The starting design was a nanobody of 122 residues, modelled against a stress-response A/B barrel domain-containing protein from Hyphomicrobiales. It lay across a helical patch and the edge of a neighboring strand. Nothing here was measured: structures and binding effects alike are computational predictions.

Target sequence: MQHMAVFNLRYAPESSEEASFIKTIEYLGTLQGVKNYKVWRQTGAQADFAFAISMEFETVADFRSYMLNEDHLNFAYDKWYPHIRNSMDINLEEMTDKEVGRP

Starting binder sequence: QVQLQESGGGLVQAGGSLRLSCAASGNTFNIVASGWYRQAPGKERELVAGIWRGGTTIYADSVKGRFTISRDNAKNTVYLQMNSLKPEDTAVYYCAVVRESAVRPNLYYFYWGQGTQVTVSS

The predicted pose of the binder on its target:
Amino acid sequence: MQHMAVFNLRYAPESSEEASFIKTIEYLGTLQGVKNYKVWRQTGAQADFAFAISMEFETVADFRSYMLNEDHLNFAYDKWYPHIRNSMDINLEEMTDKEVGRP
Amino acid sequence: QVQLQESGGGLVQAGGSLRLSCAASGNTFNIVASGWYRQAPGKERELVAGIWRGGTTIYADSVKGRFTISRDNAKNTVYLQMNSLKPEDTAVYYCAVVRESAVRPNLYYFYWGQGTQVTVSS
Repeated sequence: MQHMAVFNLRYAPESSEEASFIKTIEYLGTLQGVKNYKVWRQTGAQADFAFAISMEFETVADFRSYMLNEDHLNFAYDKWYPHIRNSMDINLEEMTDKEVGRP
Repeated sequence: QVQLQESGGGLVQAGGSLRLSCAASGNTFNIVASGWYRQAPGKERELVAGIWRGGTTIYADSVKGRFTISRDNAKNTVYLQMNSLKPEDTAVYYCAVVRESAVRPNLYYFYWGQGTQVTVSS
């Protein structure tokens, strides 16, 4: 499954605080069960969110373990929340070939 | 919008106790996380304790065993019981909450209180 968070920071664009935060969240990619971790910059005009992170988990159980893991929770409270203005979580499951009508 | 009011700070001798309260008012629908943070002069604001909507709690290592976070959902109030206080605990303590939007699920907003001073004398 795919887990994404889209977010805005409390800092001005291209500030040192922005750059520091983007480096800090690389830590999330090292947590147990996280695969294909990426950090994204929004390039669309008039978009609601400037940045995103994305990660994958082999199973829903692995994702639930990540969400409840003490290292993840400590990071979220200590290093994420103080810097975020707002955010949205996006959790996705890939549709099957049958569901999308592929032969 | 959410407004947060902290109370319970003050001056206390080392080894003593204080209980901080944070009352939330305004648009308090669906608060999913609450926390206490502190900032000493010349330092960055750091996590002290957090409590998730489901009751899961987290603590900074420096306060484990001494501090307890709790909440009263009926009063929209979160508490920090601080025991065995040390001079190193001296800081401004801030309450914070995370609210999920009532209109857009999984959209979160973050709110901070104005802080309450805690001073622990030796």

Numbering runs sequentially along each chain, without an antibody scheme. Binder Y37, L47, I51 and I58 gathered around target Y77, while binder V98 and F110 lay against target Y81. In CDR3, N106 and Y108 paired their backbones with target D89 and S87. Each step altered the parent, meaning the best design so far, and changes were carried forward only when they improved on it.

The first step changed I to Q at position 58 and F to Y at position 110. I58, in CDR2, had rested on target L73 and Y77. F110, in CDR3, had contacted target Y81, I84 and N86, with a backbone hydrogen bond to R10. Modelled in complex, the variant was seemingly a much weaker binder. It had no reliable pose, though polar glutamine plausibly suited the hydrophobic patch poorly.

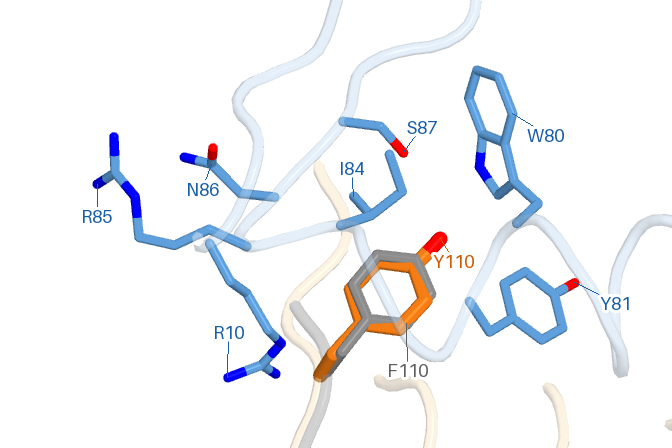
F to Y at position 110, overlaid on the parent's pose near target R10, Y81 and S87, with the old side chain gray, the new one orange and target residues blue. Here and below, any dashes link polar atoms that lie close in one sampled model; the text follows the consensus of the predictions, so the two can differ.

The next step paired F to Y at position 110 with N to G at position 106, where asparagine had lain against target D89 and bonded to its backbone. Predicted affinity fell sharply. No dependable pose emerged. Glycine may have loosened the strand pairing, but the shared tyrosine could not be cleared of blame.

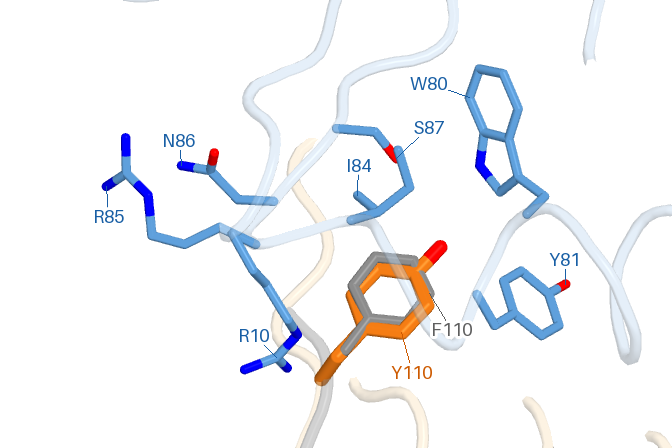
F to Y at position 110, overlaid on the parent's pose beside target Y81, I84 and N86.

Then came G to F at position 50 and V to L at position 98. G50, in CDR2, had grazed target Y77, and V98 had leaned on target Y81. Scoring suggested far poorer binding. The placement was uncertain, and the added bulk may have crowded the two target rings.

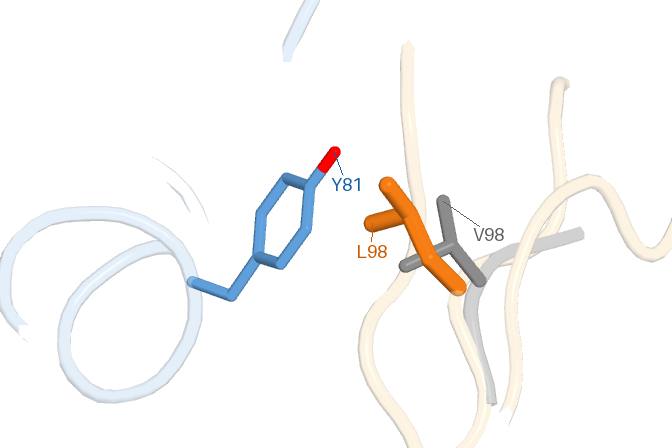
V to L at position 98, overlaid on the parent's pose next to target Y81.

Two CDR2 changes followed, T to V at position 56 and I to A at position 58. T56 had only brushed target L73, whereas I58 had covered both L73 and Y77. Predicted binding strength was lower than the parent's. The pose was unresolved, but alanine probably left too little side chain to cover that patch.

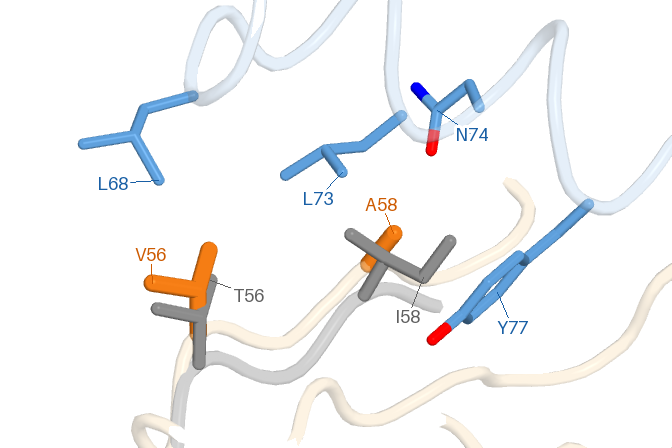
T to V at position 56 and I to A at position 58, near target L73, N74 and Y77.

The next variant carried S to P at position 34 and Y to S at position 109. S34, in CDR1, had scarcely reached target Y77, and Y109, in CDR3, had rested on target N86. In the model, the pair seemed to help binding, and it became the parent. P34 made a backbone hydrogen bond to target Y77, while S109 only skimmed R85 and N86. Binder A33 gained contact with target Y81, and binder W52 with target L73. Proline may have steadied CDR1 in a useful shape, although neither change was tested alone.

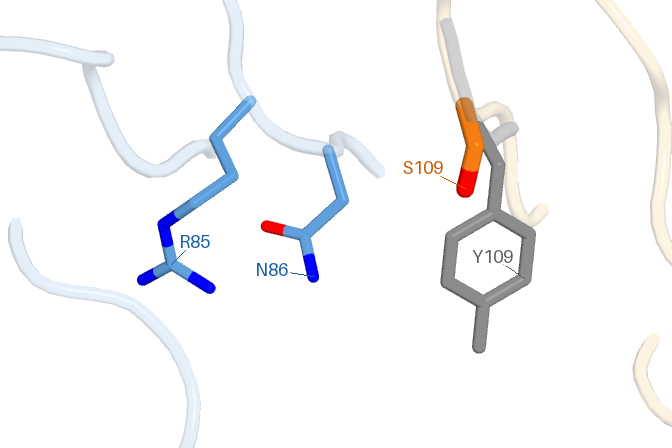
Y to S at position 109, beside target R85 and N86.

On this parent, a step made A to L at position 33 and Y to W at position 108. A33, in CDR1, had touched target Y77 and Y81. Y108 had paired with the backbone of target S87 and lain against D89. With these in place, the binder was predicted to underperform the parent. L33 kept Y81 but lost Y77, and W108 kept the backbone bond but lost D89. Both larger side chains apparently fitted less well.

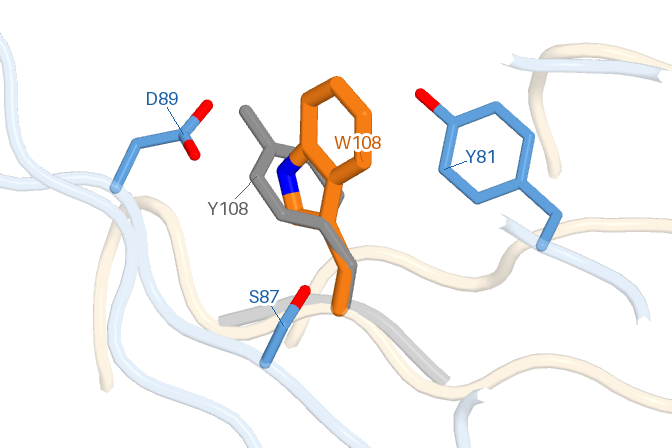
Y to W at position 108, with target Y81, S87 and D89.

Next were A to V at position 33, between the two target tyrosines, and W to F at position 52, where the CDR2 tryptophan had contacted target L73 and Y81. The modelled variant was seemingly a weaker binder. V33 retained only Y77, and F52 lay on L73 and Y77. Both positions had let go of target Y81, a possible reason for the decline.

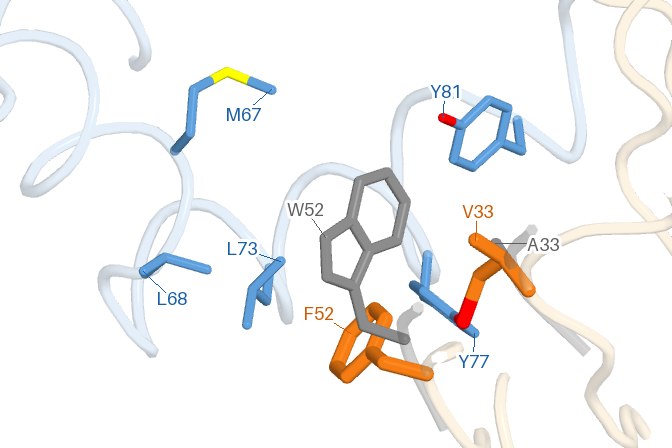
A to V at position 33 and W to F at position 52, around target L73, Y77 and Y81.

Another step combined I to L at position 58 with N to D at position 106. I58 had been touching target L73, N74 and Y77, and N106 had been paired with target D89. Predicted affinity went down. D106 kept the backbone bond but brought a negative charge close to D89, which was probably repulsive. L58 lost N74, binder A33 slipped off target Y77, and binder L47 left target D78.

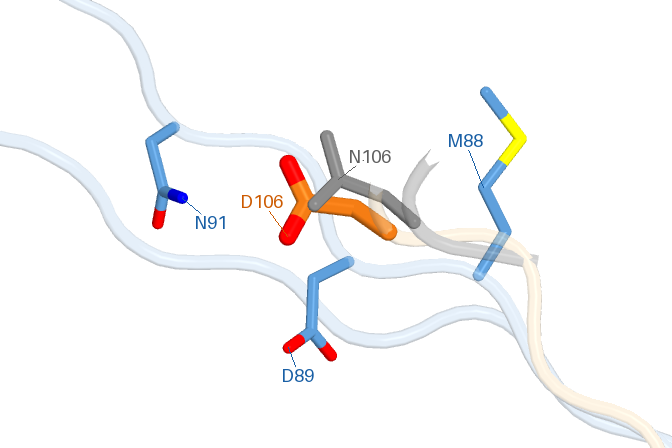
N to D at position 106, near target M88, D89 and N91.

The following changes were W to Y at position 52, which had contacted target L73 and Y81, and N to I at position 106, the partner of target D89. Scoring suggested essentially unchanged binding, so the parent stayed. Y52 lay on target L68 and L73, while I106 lost the backbone bond and only grazed S87 and M88. A gain may have offset a loss, or both changes may have mattered little.

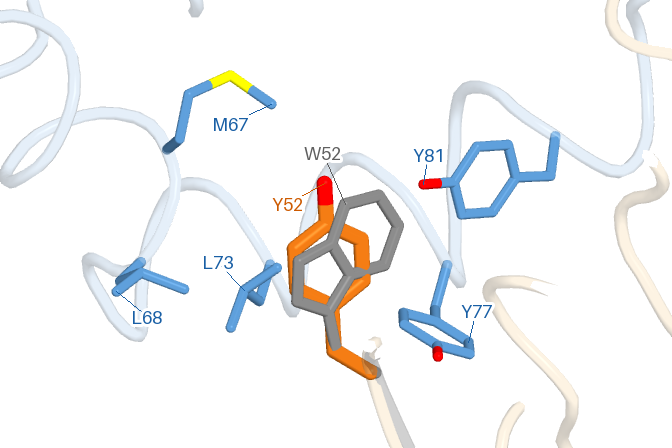
W to Y at position 52, among target L68, L73, Y77 and Y81.

Then I to Y at position 51 accompanied N to K at position 106. The backbone of I51, in CDR2, had bonded to target Y77, and that of N106 to target D89. Computed binding strength was far below the parent's. No trustworthy pose was found. Lysine might have been expected to complement D89, but any such benefit could have been swamped by a bulky tyrosine disturbing CDR2.

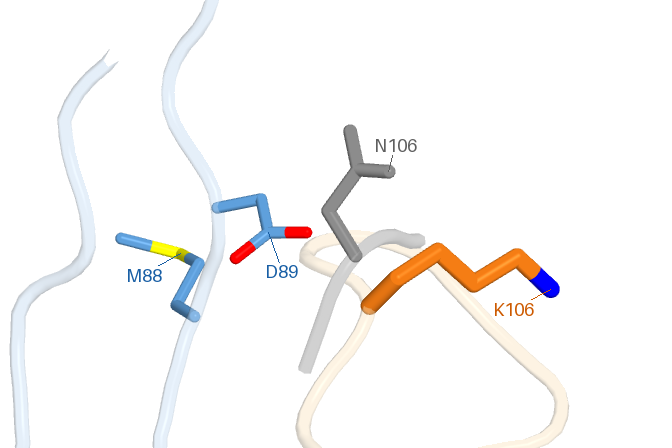
N to K at position 106, beside target M88 and D89.

In CDR1, the next step made P to V at position 34 and G to R at position 35. P34 had bonded through its backbone to target Y77, which G35 had just brushed. This pair was predicted to hurt binding badly. The complex had no settled arrangement. Losing proline's rigidity or forcing a long, charged side chain against Y77 could each have contributed.

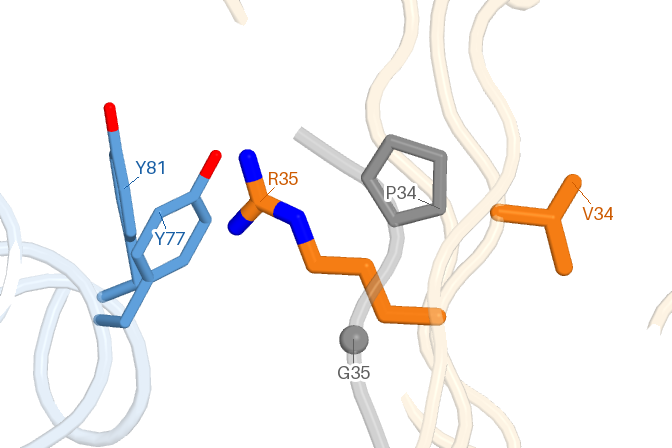
P to V at position 34 and G to R at position 35, facing target Y77 and Y81.

A to K at position 33 came with R to Y at position 104. A33 had contacted target Y77 and Y81. R104, in CDR3, had originally formed a salt bridge with target D48, but in this parent only skimmed D48 and M88. So changed, the binder appeared in the model to fall far short of the parent. The pose was unreliable, though lysine was probably too long and polar for alanine's niche.

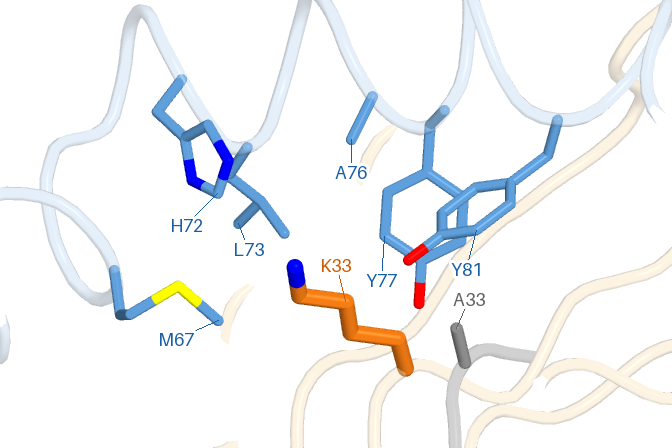
A to K at position 33, near target L73, Y77 and Y81.

The next step brought together W to Y at position 52 and F to Y at position 110. W52 had touched target L73 and Y81, and F110 had rested on Y81 with its backbone bonded to R10. Modelled in complex, this variant was seemingly a stronger binder, and it became the parent. Y52 again lay on target L68 and L73. Y110 kept the old contacts, added target I84, R85 and N86, and hydrogen-bonded to S87. Its hydroxyl plausibly anchored the ring along the strand. The two earlier losses with Y110 may therefore have come from its partners or from the different parent.

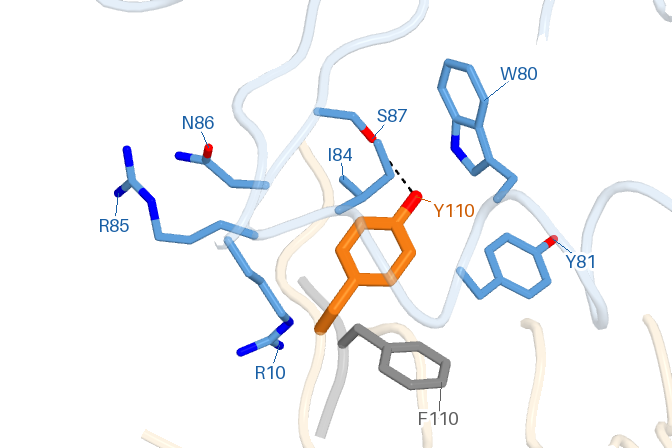
F to Y at position 110, with target R10, Y81, I84, R85, N86 and S87.

From there, G to M at position 35 was tried with Y to F at position 108. G35 had lightly touched target Y77, and Y108 had met target S87 and D89. Predicted affinity dropped steeply. No convincing pose remained to separate possible crowding by methionine from the loss of the tyrosine hydroxyl.

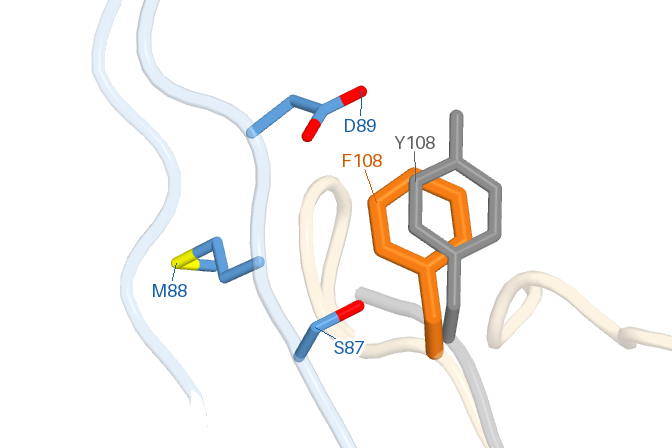
Y to F at position 108, overlaid on the parent's pose along target S87, M88 and D89.

Next came A to I at position 33, against target Y77 and Y81, and Y to S at position 110, whose ring had spanned target Y81 and I84 through N86. Scoring suggested much poorer binding. I33 kept both contacts, and S110 hydrogen-bonded to target R10 and the backbones of I84 and R85. Binder Y52 lost target L68 but bonded to Y77, and binder L107 regained target F49. The new contacts apparently could not replace the ring's packing, although isoleucine may also have cost something.

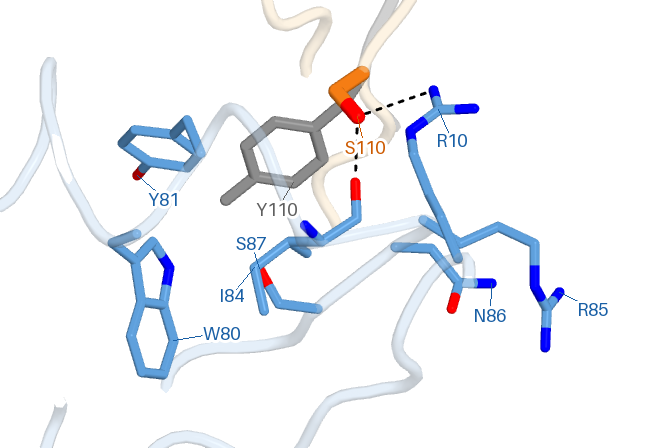
Y to S at position 110, near target R10, Y81, I84 and R85.

The following step made G to H at position 35, at the fringe of target Y77, and Y to R at position 52, which had covered target L68 and L73. Predicted binding strength was much lower than the parent's. H35 pressed on Y77, and R52 contacted L73 and Y77 while forming a salt bridge with target E70. However, binder A33, L47 and I58 lost target Y81, D78 and L73 respectively. The salt bridge seemed a poor trade for this disturbed packing.

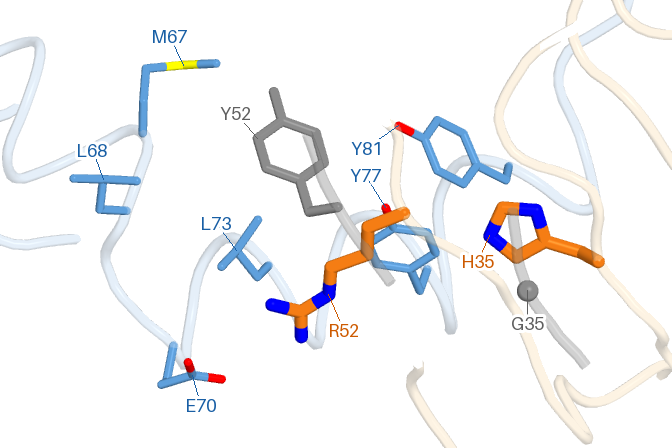
G to H at position 35 and Y to R at position 52, around target E70, L73 and Y77.

Then G to T at position 35 was combined with T to A at position 56. The old residues had made only glancing contact, with target Y77 and L73 respectively. In the model, the pair seemed to help binding, and both changes were kept. T35 nestled against target Y77 and Y81, while A56 had no lasting contact. Binder A33 traded its packing on Y81 for a backbone hydrogen bond, binder A96 also bonded to Y81, and binder Y37 gained contact with it. Threonine probably filled a space too small for arginine, methionine or histidine, though its effect was not isolated.

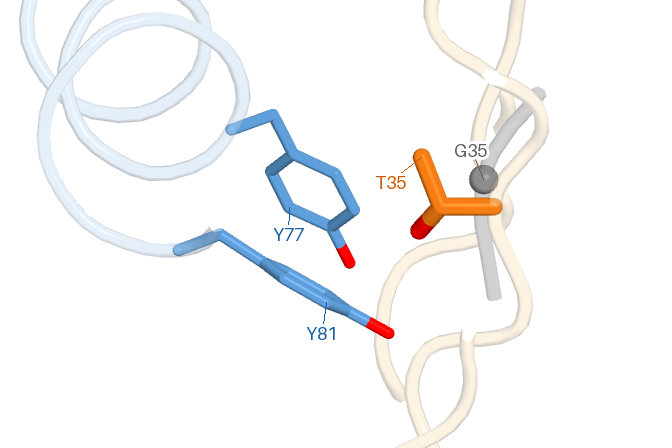
G to T at position 35, against target Y77 and Y81.

Another step removed two hydroxyls, with Y to F at position 52 and Y to F at position 110. Y52 had covered target L68, L73 and Y77, and Y110 had lain along the strand, its hydrogen bonds including those to target R85 and S87. With both in place, the binder was predicted to underperform the parent by a wide margin. F52 lost L68. F110 kept its bond to R10 but left the strand, resting on target Y81 and P82. Binder A33, T35 and Y37 also lost their hold on Y81. At least one hydroxyl seemed important in seating the interface.

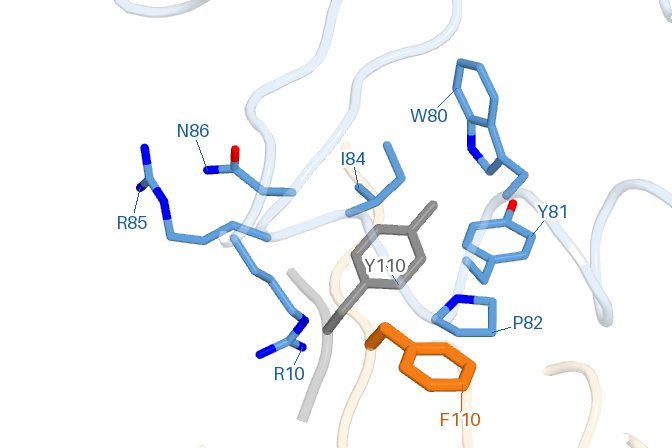
Y to F at position 110, with target R10, Y81, P82 and I84.

The best design overall carried S to P at position 34, G to T at position 35, W to Y at position 52, T to A at position 56, Y to S at position 109 and F to Y at position 110. It was predicted to bind far better than the start, with a confidently modelled interface.

Final binder sequence: QVQLQESGGGLVQAGGSLRLSCAASGNTFNIVAPTWYRQAPGKERELVAGIYRGGATIYADSVKGRFTISRDNAKNTVYLQMNSLKPEDTAVYYCAVVRESAVRPNLYSYYWGQGTQVTVSS

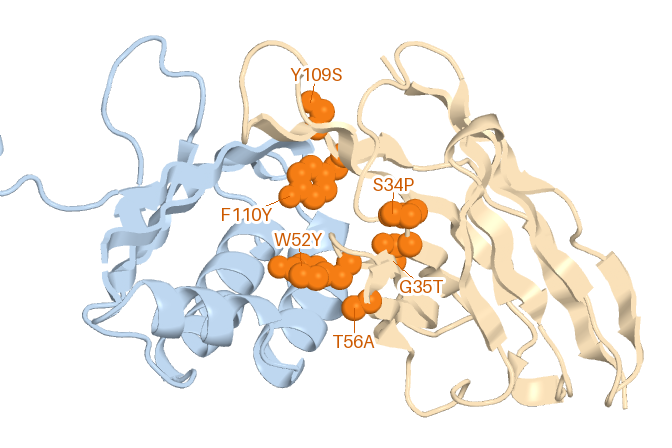
The whole final complex, with the target pale blue, the binder pale orange and the side chains that differ from the start as orange spheres.

The predictions favored a binder that closely enclosed target Y77 and Y81. That meant small residues at binder positions 33 and 35, alanine and threonine, with proline between them, supported by Y37, L47, V98 and W112 and by backbone hydrogen bonds from I51, A96 and V97. The hydrophobic patch around target L68 and L73 was best served by tyrosine at binder position 52 and isoleucine at 58. Along the target strand, the models favored backbone pairing from N106 and Y108, and a tyrosine at 110 that offered both a ring for packing and a hydroxyl within reach of target S87.

Since every change came with a partner, these preferences remain inferences. The predictions argued against enlarging position 33, placing long or bulky side chains at 35, bringing negative charge near target D89, and giving up the aromatic rings at 52 or 110 in exchange for polar contacts.